# Substitutions in an antibody against an Aquimarina DUF4248 protein

The target is a DUF4248 domain-containing protein from Aquimarina, possibly a single domain of it.

Target sequence: MSGTIGKTNKRYKAVSKTVLHQAYQCSPYTFRQWIKKINRKLGSYSGGLYTPKQVKIIIDHLGEPPLLEDVIYQSKY

Starting antibody Fv, numbered sequentially along each chain: VH: QVQLVQSGAEVKKPGSSVKVSCKASGDISSNLTISWVRQAPGQGLEWMGGIIPSYGVTNYAPKFQDTVTITADKSTNTVYMEMRSLRSEDTAVYYCASTDHSSDQDFAFDPWGQGTLVTVSS VL: QSALTQPASVSGSPGQSITISCTGTSSNIGDFDLVSWYQQHPGKAPKLMIFDDSKRLSGVSNRFSGSKSGNTASLTISGLQVEDEADYYCSSFEPKPRRWVFGGGTKLTVL

Co-folded model of the target and the binder:
Amino acid sequence: MSGTIGKTNKRYKAVSKTVLHQAYQCSPYTFRQWIKKINRKLGSYSGGLYTPKQVKIIIDHLGEPPLLEDVIYQSKY
Amino acid sequence: QVQLVQSGAEVKKPGSSVKVSCKASGDISSNLTISWVRQAPGQGLEWMGGIIPSYGVTNYAPKFQDTVTITADKSTNTVYMEMRSLRSEDTAVYYCASTDHSSDQDFAFDPWGQGTLVTVSS
Amino acid sequence: QSALTQPASVSGSPGQSITISCTGTSSNIGDFDLVSWYQQHPGKAPKLMIFDDSKRLSGVSNRFSGSKSGNTASLTISGLQVEDEADYYCSSFEPKPRRWVFGGGTKLTVL
């Protein structure tokens, strides 16, 4: 396991829309408006989760959420 | 509706520090941000930074990142803004303002504190 | 912040309509629906009037309306009254980097 979280090499979790907009500290409505410009690049939301690739696309667009630890793999070592 | 009450006016010398408090009268939700916004005499509003008190997470405008520290004391519902290395151009009214991210106005400032005048003069 | 551009002043007569513009970029106005408008009377704290580009805060007169086209947001005040004379600020939230920015403010004079 990685013991260090690098700024450009973070490992993102698969997370629900709810976990993600809570990490950004915004309403579900606001979050939907924020990502509408990248919906084609983002692709479909299936299985109740965004994939790690989709999470990266969202973070590349919106910047890192204030509750970043909720969307990355945490390593104690 | 949360009310925000700030500490009183302060007169400081250049090079010193000031710590302004902002006490919330109601319960602070987990989705609340408290921001600090300053206004120099005759000038516009300038966002300095904010804190999510439930998580202790701060963010700052780059201009203030090296001189401002925002902290929260959840037991007293109070947020503090400390500004170090004061200069005369830091003379301003300092407002705290609230954002409730669980409401439909989740990125607007409402309410505002009454403001705290900080005067920096030799 | 100078990131959002407002006219320094506008004026109108009682009963008329005026519009205050707020111009930014796609990253702070155009791409996100997070423009707010504040009214500030002398010696007072700012008061939220409009949020999410066009939504009025409860208790704000319907004479106040907000709109947006491209990278320009607008506050329109219809039926001007003397008490509308104040400074008006637009604001936006930028998700990247996470921050709030203000316009320089507009002094409204009611003649």

Every structure and outcome here reflects a computer model's view of the interface, and none is a laboratory measurement.

## The surfaces around target Pro66 and Trp34

The first variant changes heavy threonine 33 to isoleucine, heavy isoleucine 52 to leucine and light arginine 98 to tyrosine. Set against the starting design, which is the incumbent, it is predicted to be a much weaker binder.

In the incumbent, heavy Thr33 in CDR-H1 has no steady contact, while heavy Ile52 in CDR-H2 rests against target Gln25 and Pro66. Light Arg98 in CDR-L3 also lies on Pro66 and hydrogen-bonds to the backbone of target Tyr24. The variant cannot be placed reliably on the target, and the blame cannot be divided among its substitutions.

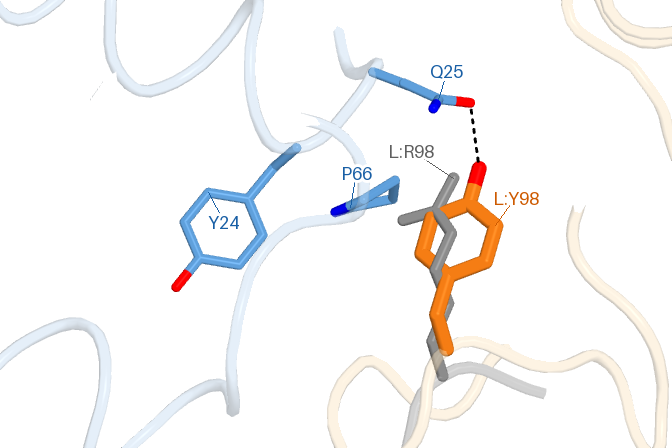
Light arginine 98 to tyrosine near target Tyr24, Gln25 and Pro66, with the old side chain gray, the new one orange and target residues blue. Each close-up shows one of several predicted models, with close polar atoms joined by dashes; the description keeps to bonds found in a majority of the models.

For light leucine 34 to glutamine, predicted affinity is greatly diminished versus the incumbent. Light Leu34, in CDR-L1, packs against target Trp34, a helix residue that happens to share its number. Glutamine puts a polar amide in place of a hydrophobic tip, and the model finds no dependable binding position. In this background, the leucine's packing may be needed to hold the complex together.

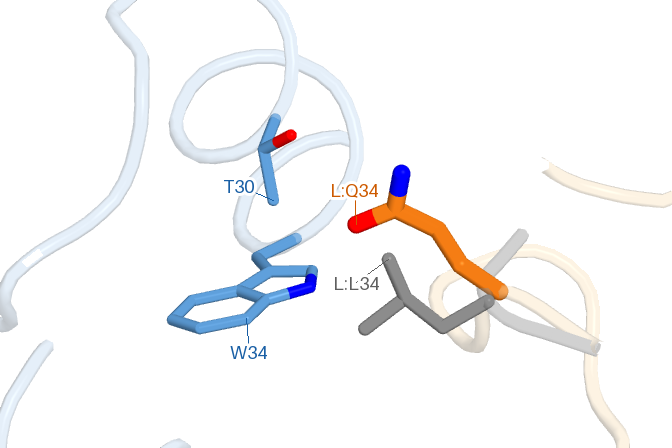
Light leucine 34 to glutamine, laid onto the incumbent's pose beside target Thr30 and Trp34.

The next variant combines heavy tyrosine 55 to phenylalanine, light phenylalanine 93 to histidine and light proline 95 to valine. Against the incumbent, it loses heavily on predicted affinity.

Heavy Tyr55 in CDR-H2 sits on target Leu67. In CDR-L3, light Phe93 contacts target Trp34, and light Pro95 contacts both Trp34 and Leu62. The substitutions remove a hydroxyl, introduce a more polar ring and release proline's constraint on the loop. Any of these could matter, and the variant's placement is too uncertain to say which.

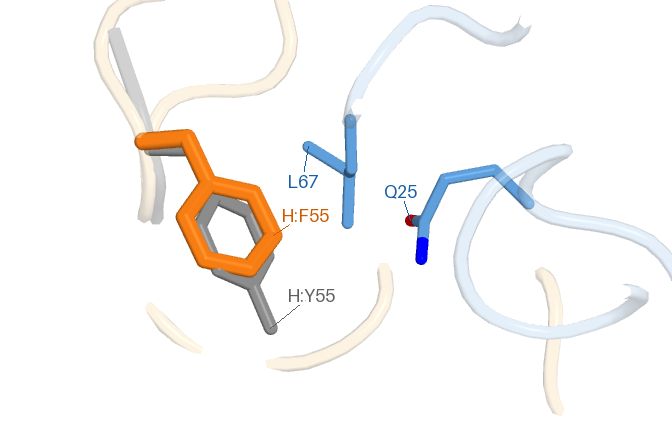
Heavy tyrosine 55 to phenylalanine, laid onto the incumbent's pose with target Gln25 and Leu67.

With heavy phenylalanine 107 to arginine, light aspartate 31 to arginine and light proline 95 to histidine, predicted binding is far down from the incumbent.

Heavy Phe107 in CDR-H3 covers target Cys26, Thr30 and Trp34, and light Asp31 in CDR-L1 forms a salt bridge with target Lys37. The variant puts a charge on a largely hydrophobic patch, points a positive side chain toward a lysine and replaces the proline against Trp34 and Leu62. No credible complex emerges. Each change is a plausible cause, but none is isolated here.

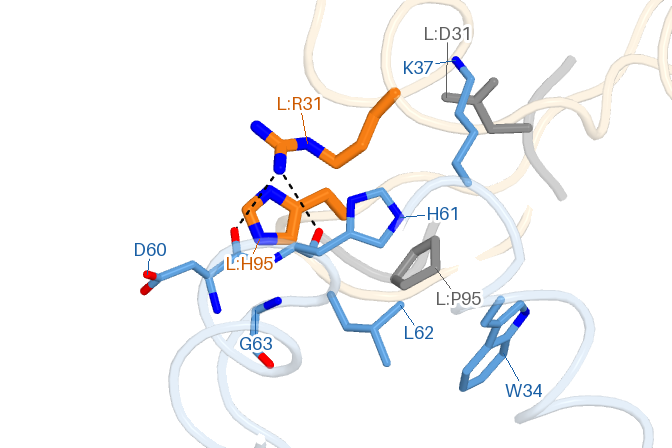
Light proline 95 to histidine and light aspartate 31 to arginine, with target Trp34, Lys37, Asp60, His61, Leu62 and Gly63.

## Light-chain side chains at target Tyr24 and Trp34

Light arginine 98 to tyrosine is now evaluated alone, and the predicted effect on binding is unfavorable. Arginine's long side chain can lie along target Pro66 while its tip donates a hydrogen bond to the Tyr24 backbone. A rigid tyrosine ring probably cannot do both, although the variant settles into no trustworthy position that would show this. The loss is smaller than with the accompanying heavy-chain substitutions.

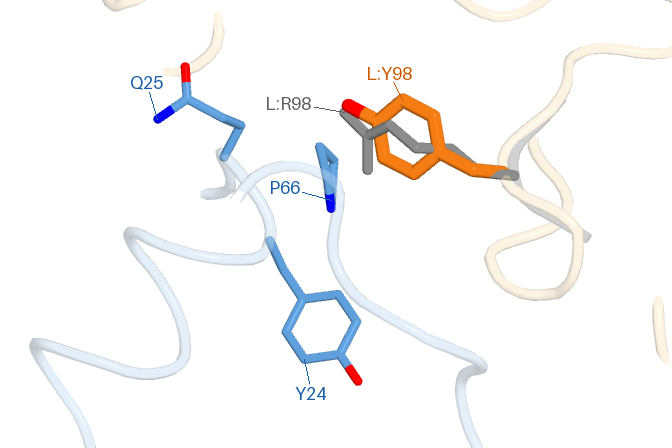
Light arginine 98 to tyrosine, with target Tyr24, Gln25 and Pro66.

The light phenylalanine 32 to leucine variant is expected to bind less tightly than the incumbent. Light Phe32 in CDR-L1 touches both target Trp34 and Leu62. Leucine is still hydrophobic, but it is smaller and has no flat aromatic face, and its complex is poorly defined. This suggests that size and shape matter here as well as hydrophobicity.

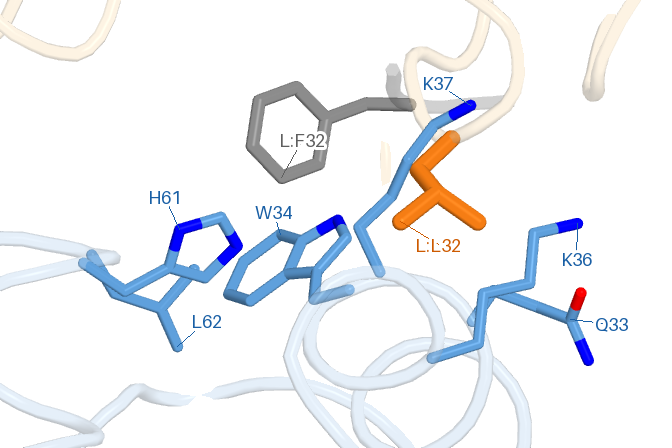
Light phenylalanine 32 to leucine, laid onto the incumbent's pose among target Gln33, Trp34, Lys36, Lys37, His61 and Leu62.

The light phenylalanine 93 to tyrosine variant, set against the incumbent, is a weaker binder in the prediction. The ring that lies against target Trp34 is kept and only a hydroxyl is added, yet the model cannot seat the antibody with confidence. The site may lack room or a partner for a polar group, which would also fit the earlier variant containing histidine here.

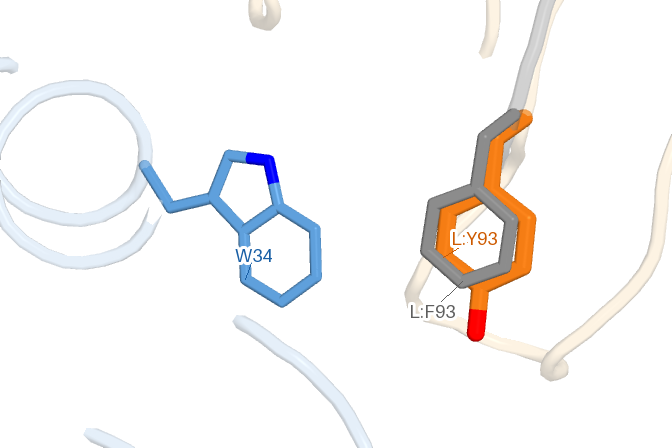
Light phenylalanine 93 to tyrosine beside target Trp34.

## CDR-L1 along the Trp34 helix

For light aspartate 33 to asparagine, predicted affinity is improved over the incumbent. Light Asp33 only grazes target Gln33 and Lys36, and the asparagine has no steady contact at all, so the contacts do not explain the gain. Removing a charge while keeping the shape might change how the loop sits. This variant becomes the incumbent.

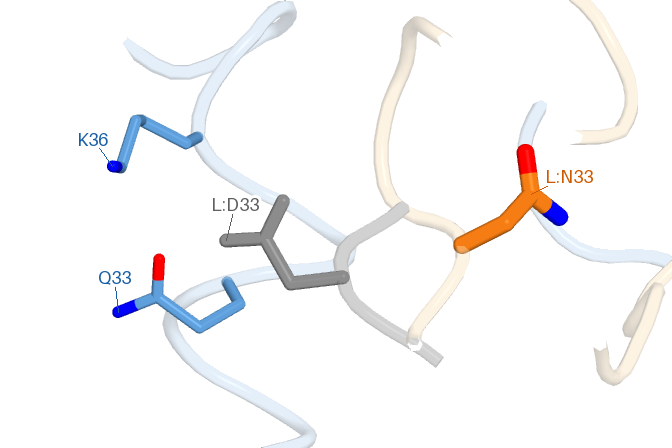
Light aspartate 33 to asparagine near target Gln33 and Lys36.

Light leucine 34 to glutamine returns, now alongside light Asn33. Against the incumbent, it wins on predicted affinity.

In this incumbent, the leucine no longer packs on target Trp34 and merely brushes Thr30, so there may be little to lose by replacing it. Glutamine lightly touches both residues. The clearer gains appear in CDR-H3: heavy His101 packs against target Cys26, heavy Ser103 forms a backbone hydrogen bond with target Ser27, and heavy Asp104 meets target Tyr29. The antibody seems to settle differently as a whole.

The same substitution thus has opposite outcomes in backgrounds that differ by one neighboring residue. The incumbent now carries light Asn33 and Gln34.

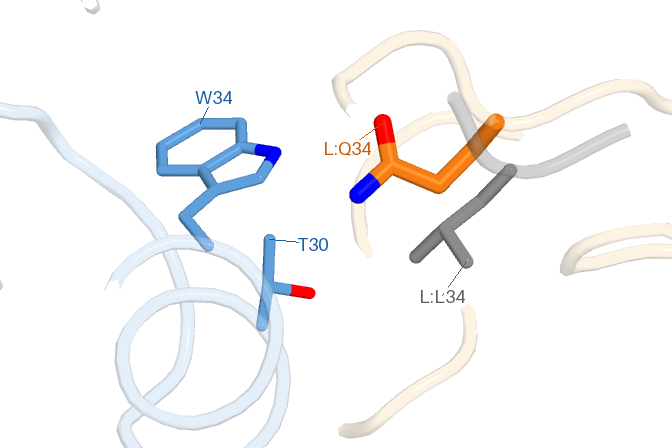
Light leucine 34 to glutamine, with target Thr30 and Trp34.

## Polar contacts from target Tyr24 to Lys37

With light arginine 98 to tyrosine in this background, predicted binding is sharply down from the incumbent. Here the arginine hydrogen-bonds to the backbone of both target Tyr24 and Gln25. Tyrosine keeps the packing on Pro66 but loses those bonds, and heavy Asp106 also stops packing against target Ser27. Covering the proline appears insufficient without the backbone hydrogen bonds.

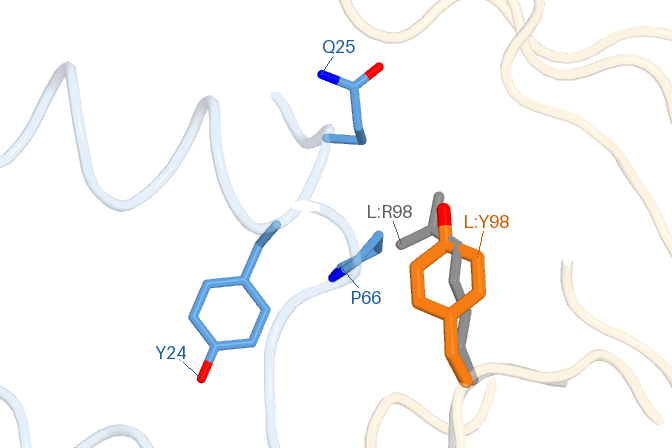
Light arginine 98 to tyrosine beside target Tyr24, Gln25 and Pro66.

Heavy histidine 101 to glutamine is evaluated next, and the predicted effect is strongly unfavorable. Heavy His101 in CDR-H3 hydrogen-bonds to the target Gln25 backbone, packs against Gln25 and Cys26, and pairs its own backbone with that of Ser27. Glutamine can also form hydrogen bonds, but it is more flexible and lacks the ring. The variant has no reliable placement, suggesting that this incumbent depends on the histidine's fit.

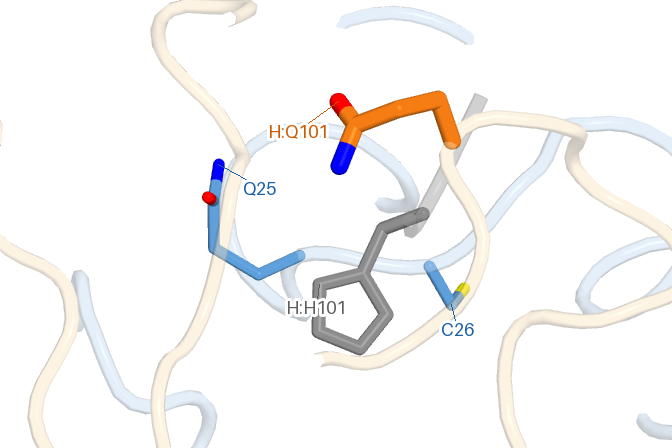
Heavy histidine 101 to glutamine, laid onto the incumbent's pose at target Gln25 and Cys26.

The light aspartate 31 to glycine variant is expected to bind far less tightly than the incumbent. At this stage light Asp31 rests against target Lys37 without a steady salt bridge. Glycine removes both that contact and a negative charge near the lysine, and it may loosen CDR-L1. Any of these could explain why the modelled complex becomes uncertain.

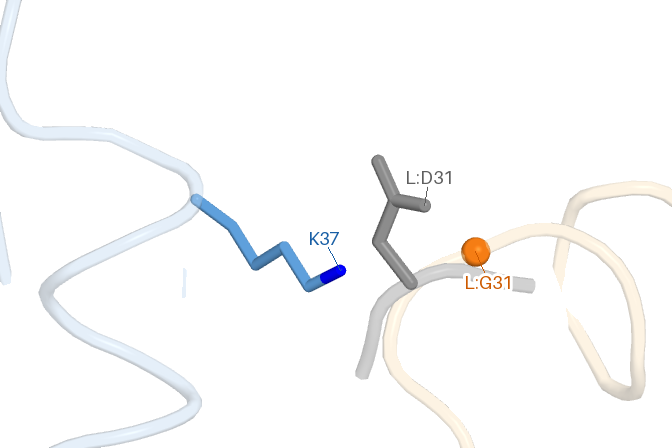
Light aspartate 31 to glycine, laid onto the incumbent's pose next to target Lys37.

The heavy aspartate 106 to alanine variant, set against the incumbent, is predicted to be a much weaker binder. Heavy Asp106 in CDR-H3 hydrogen-bonds to the target Ser27 backbone and to the side chains of Ser27 and Thr30. A carboxylate suits this cluster of donors, where a loop leads into a helix. Alanine's methyl group cannot accept hydrogen bonds, which probably explains why no well-defined complex forms.

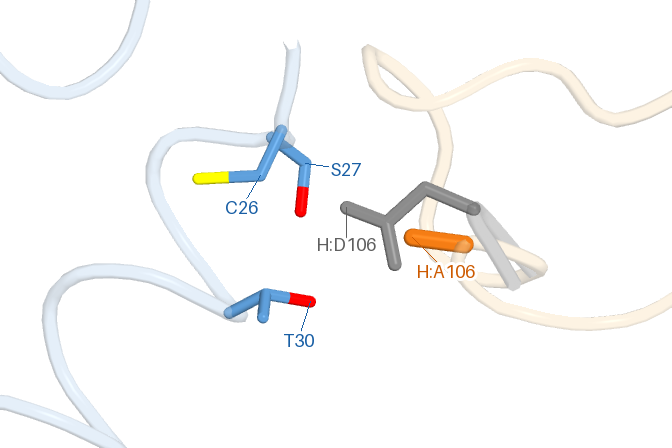
Heavy aspartate 106 to alanine, laid onto the incumbent's pose with target Cys26, Ser27 and Thr30.

For the combination of heavy histidine 101 to glutamine, heavy aspartate 106 to glutamate and light aspartate 53 to valine, predicted affinity is improved over the incumbent.

Heavy Glu106 keeps the aspartate's contacts with target Ser27 and Thr30, using a longer side chain. Heavy Gln101 retains only the packing on target Gln25. Light position 53, in CDR-L2, has no steady target contact before or after.

Elsewhere, light Asp31 regains its salt bridge with target Lys37, and light Gln34 now packs against and hydrogen-bonds to target Trp34. Heavy Ser103 and Asp104 lose their contacts with target Ser27 and Tyr29, and heavy Phe107 leaves Thr30. The grip appears to shift toward the light chain.

Heavy Gln101 is costly alone, so its companions seem to compensate, but no single substitution can take the credit. All three pass into the new incumbent.

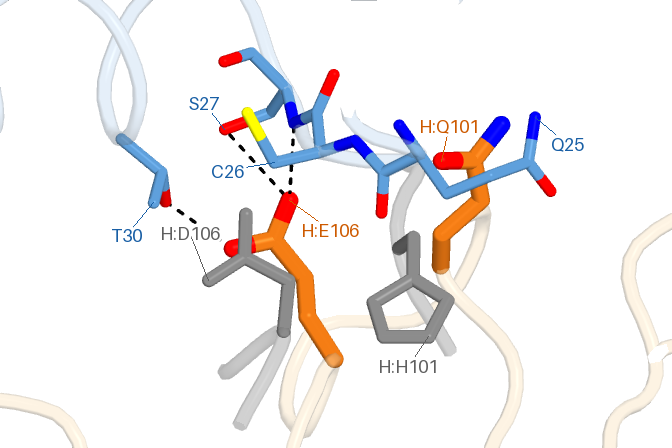
Heavy aspartate 106 to glutamate and heavy histidine 101 to glutamine, with target Gln25, Cys26, Ser27 and Thr30.

## CDR-L1 at target Trp34 and Lys37

The next variant reverts light glutamine 34 to leucine. Against the incumbent, it loses on predicted affinity. Both side chains pack against target Trp34, but only glutamine hydrogen-bonds to it. That bond is the likely difference in this background, and light Gln34 stays.

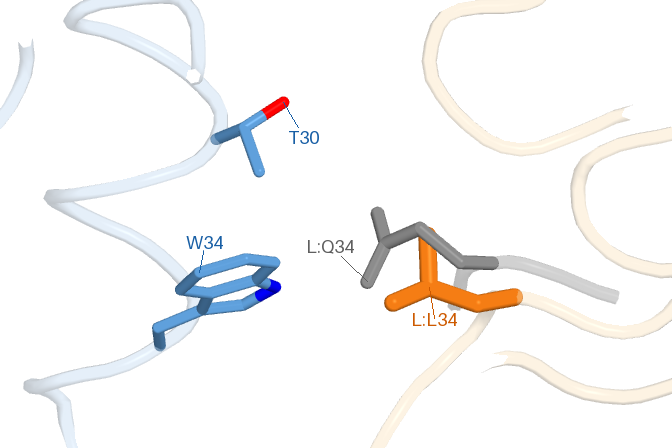
Light glutamine 34 to leucine near target Thr30 and Trp34.

With light aspartate 31 to glutamate, predicted binding is about level with the incumbent. Glutamate preserves the packing and salt bridge with target Lys37 and adds a hydrogen bond to target His61. The extra bond brings no clear benefit, perhaps because a longer side chain costs more to hold in place. The incumbent keeps light Asp31.

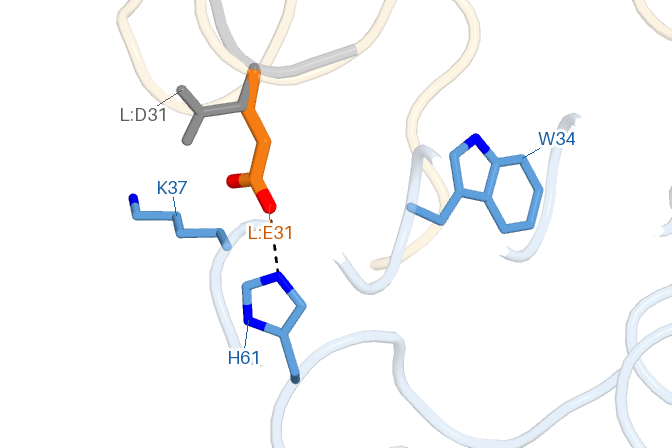
Light aspartate 31 to glutamate, with target Trp34, Lys37 and His61.

## The resulting interface

The best design carries heavy Gln101 and Glu106 with light Asn33, Gln34 and Val53. It is predicted to bind far better than the start, and its interface is modelled with confidence.

Final sequences: VH: QVQLVQSGAEVKKPGSSVKVSCKASGDISSNLTISWVRQAPGQGLEWMGGIIPSYGVTNYAPKFQDTVTITADKSTNTVYMEMRSLRSEDTAVYYCASTDQSSDQEFAFDPWGQGTLVTVSS VL: QSALTQPASVSGSPGQSITISCTGTSSNIGDFNQVSWYQQHPGKAPKLMIFDVSKRLSGVSNRFSGSKSGNTASLTISGLQVEDEADYYCSSFEPKPRRWVFGGGTKLTVL

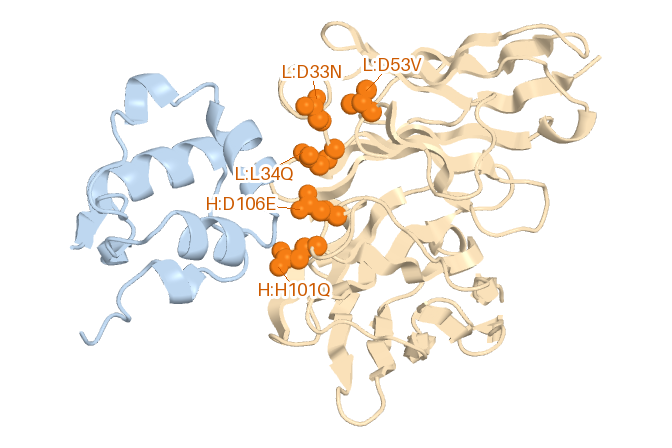
The whole final complex, with the target pale blue, the antibody pale orange and side chains that differ from the start as orange spheres.

The predictions favor close, mostly hydrophobic packing around target Trp34 and Leu62, supplied by light Phe32, Phe93 and Pro95 and heavy Phe107. Leucine at light 32 and tyrosine at light 93 are both disfavored. Glutamine at light 34 adds a hydrogen bond to the tryptophan, but is favored only in backgrounds containing light Asn33.

At the polar sites, the predictions favor arginine at light 98 for the target Tyr24 backbone, a carboxylate at heavy 106 for target Ser27 and Thr30, and either acidic residue at light 31 for target Lys37. Tyrosine, alanine and glycine, respectively, are best avoided there.

Heavy Ile52, Tyr55 and Val57 cover target Pro66 and Leu67, and light Lys96 bonds to the target Asp60 backbone, though none of these is tested alone. Heavy Gln101 lies against target Gln25 and is favored only together with heavy Glu106 and light Val53, so the predictions support keeping those three as a set.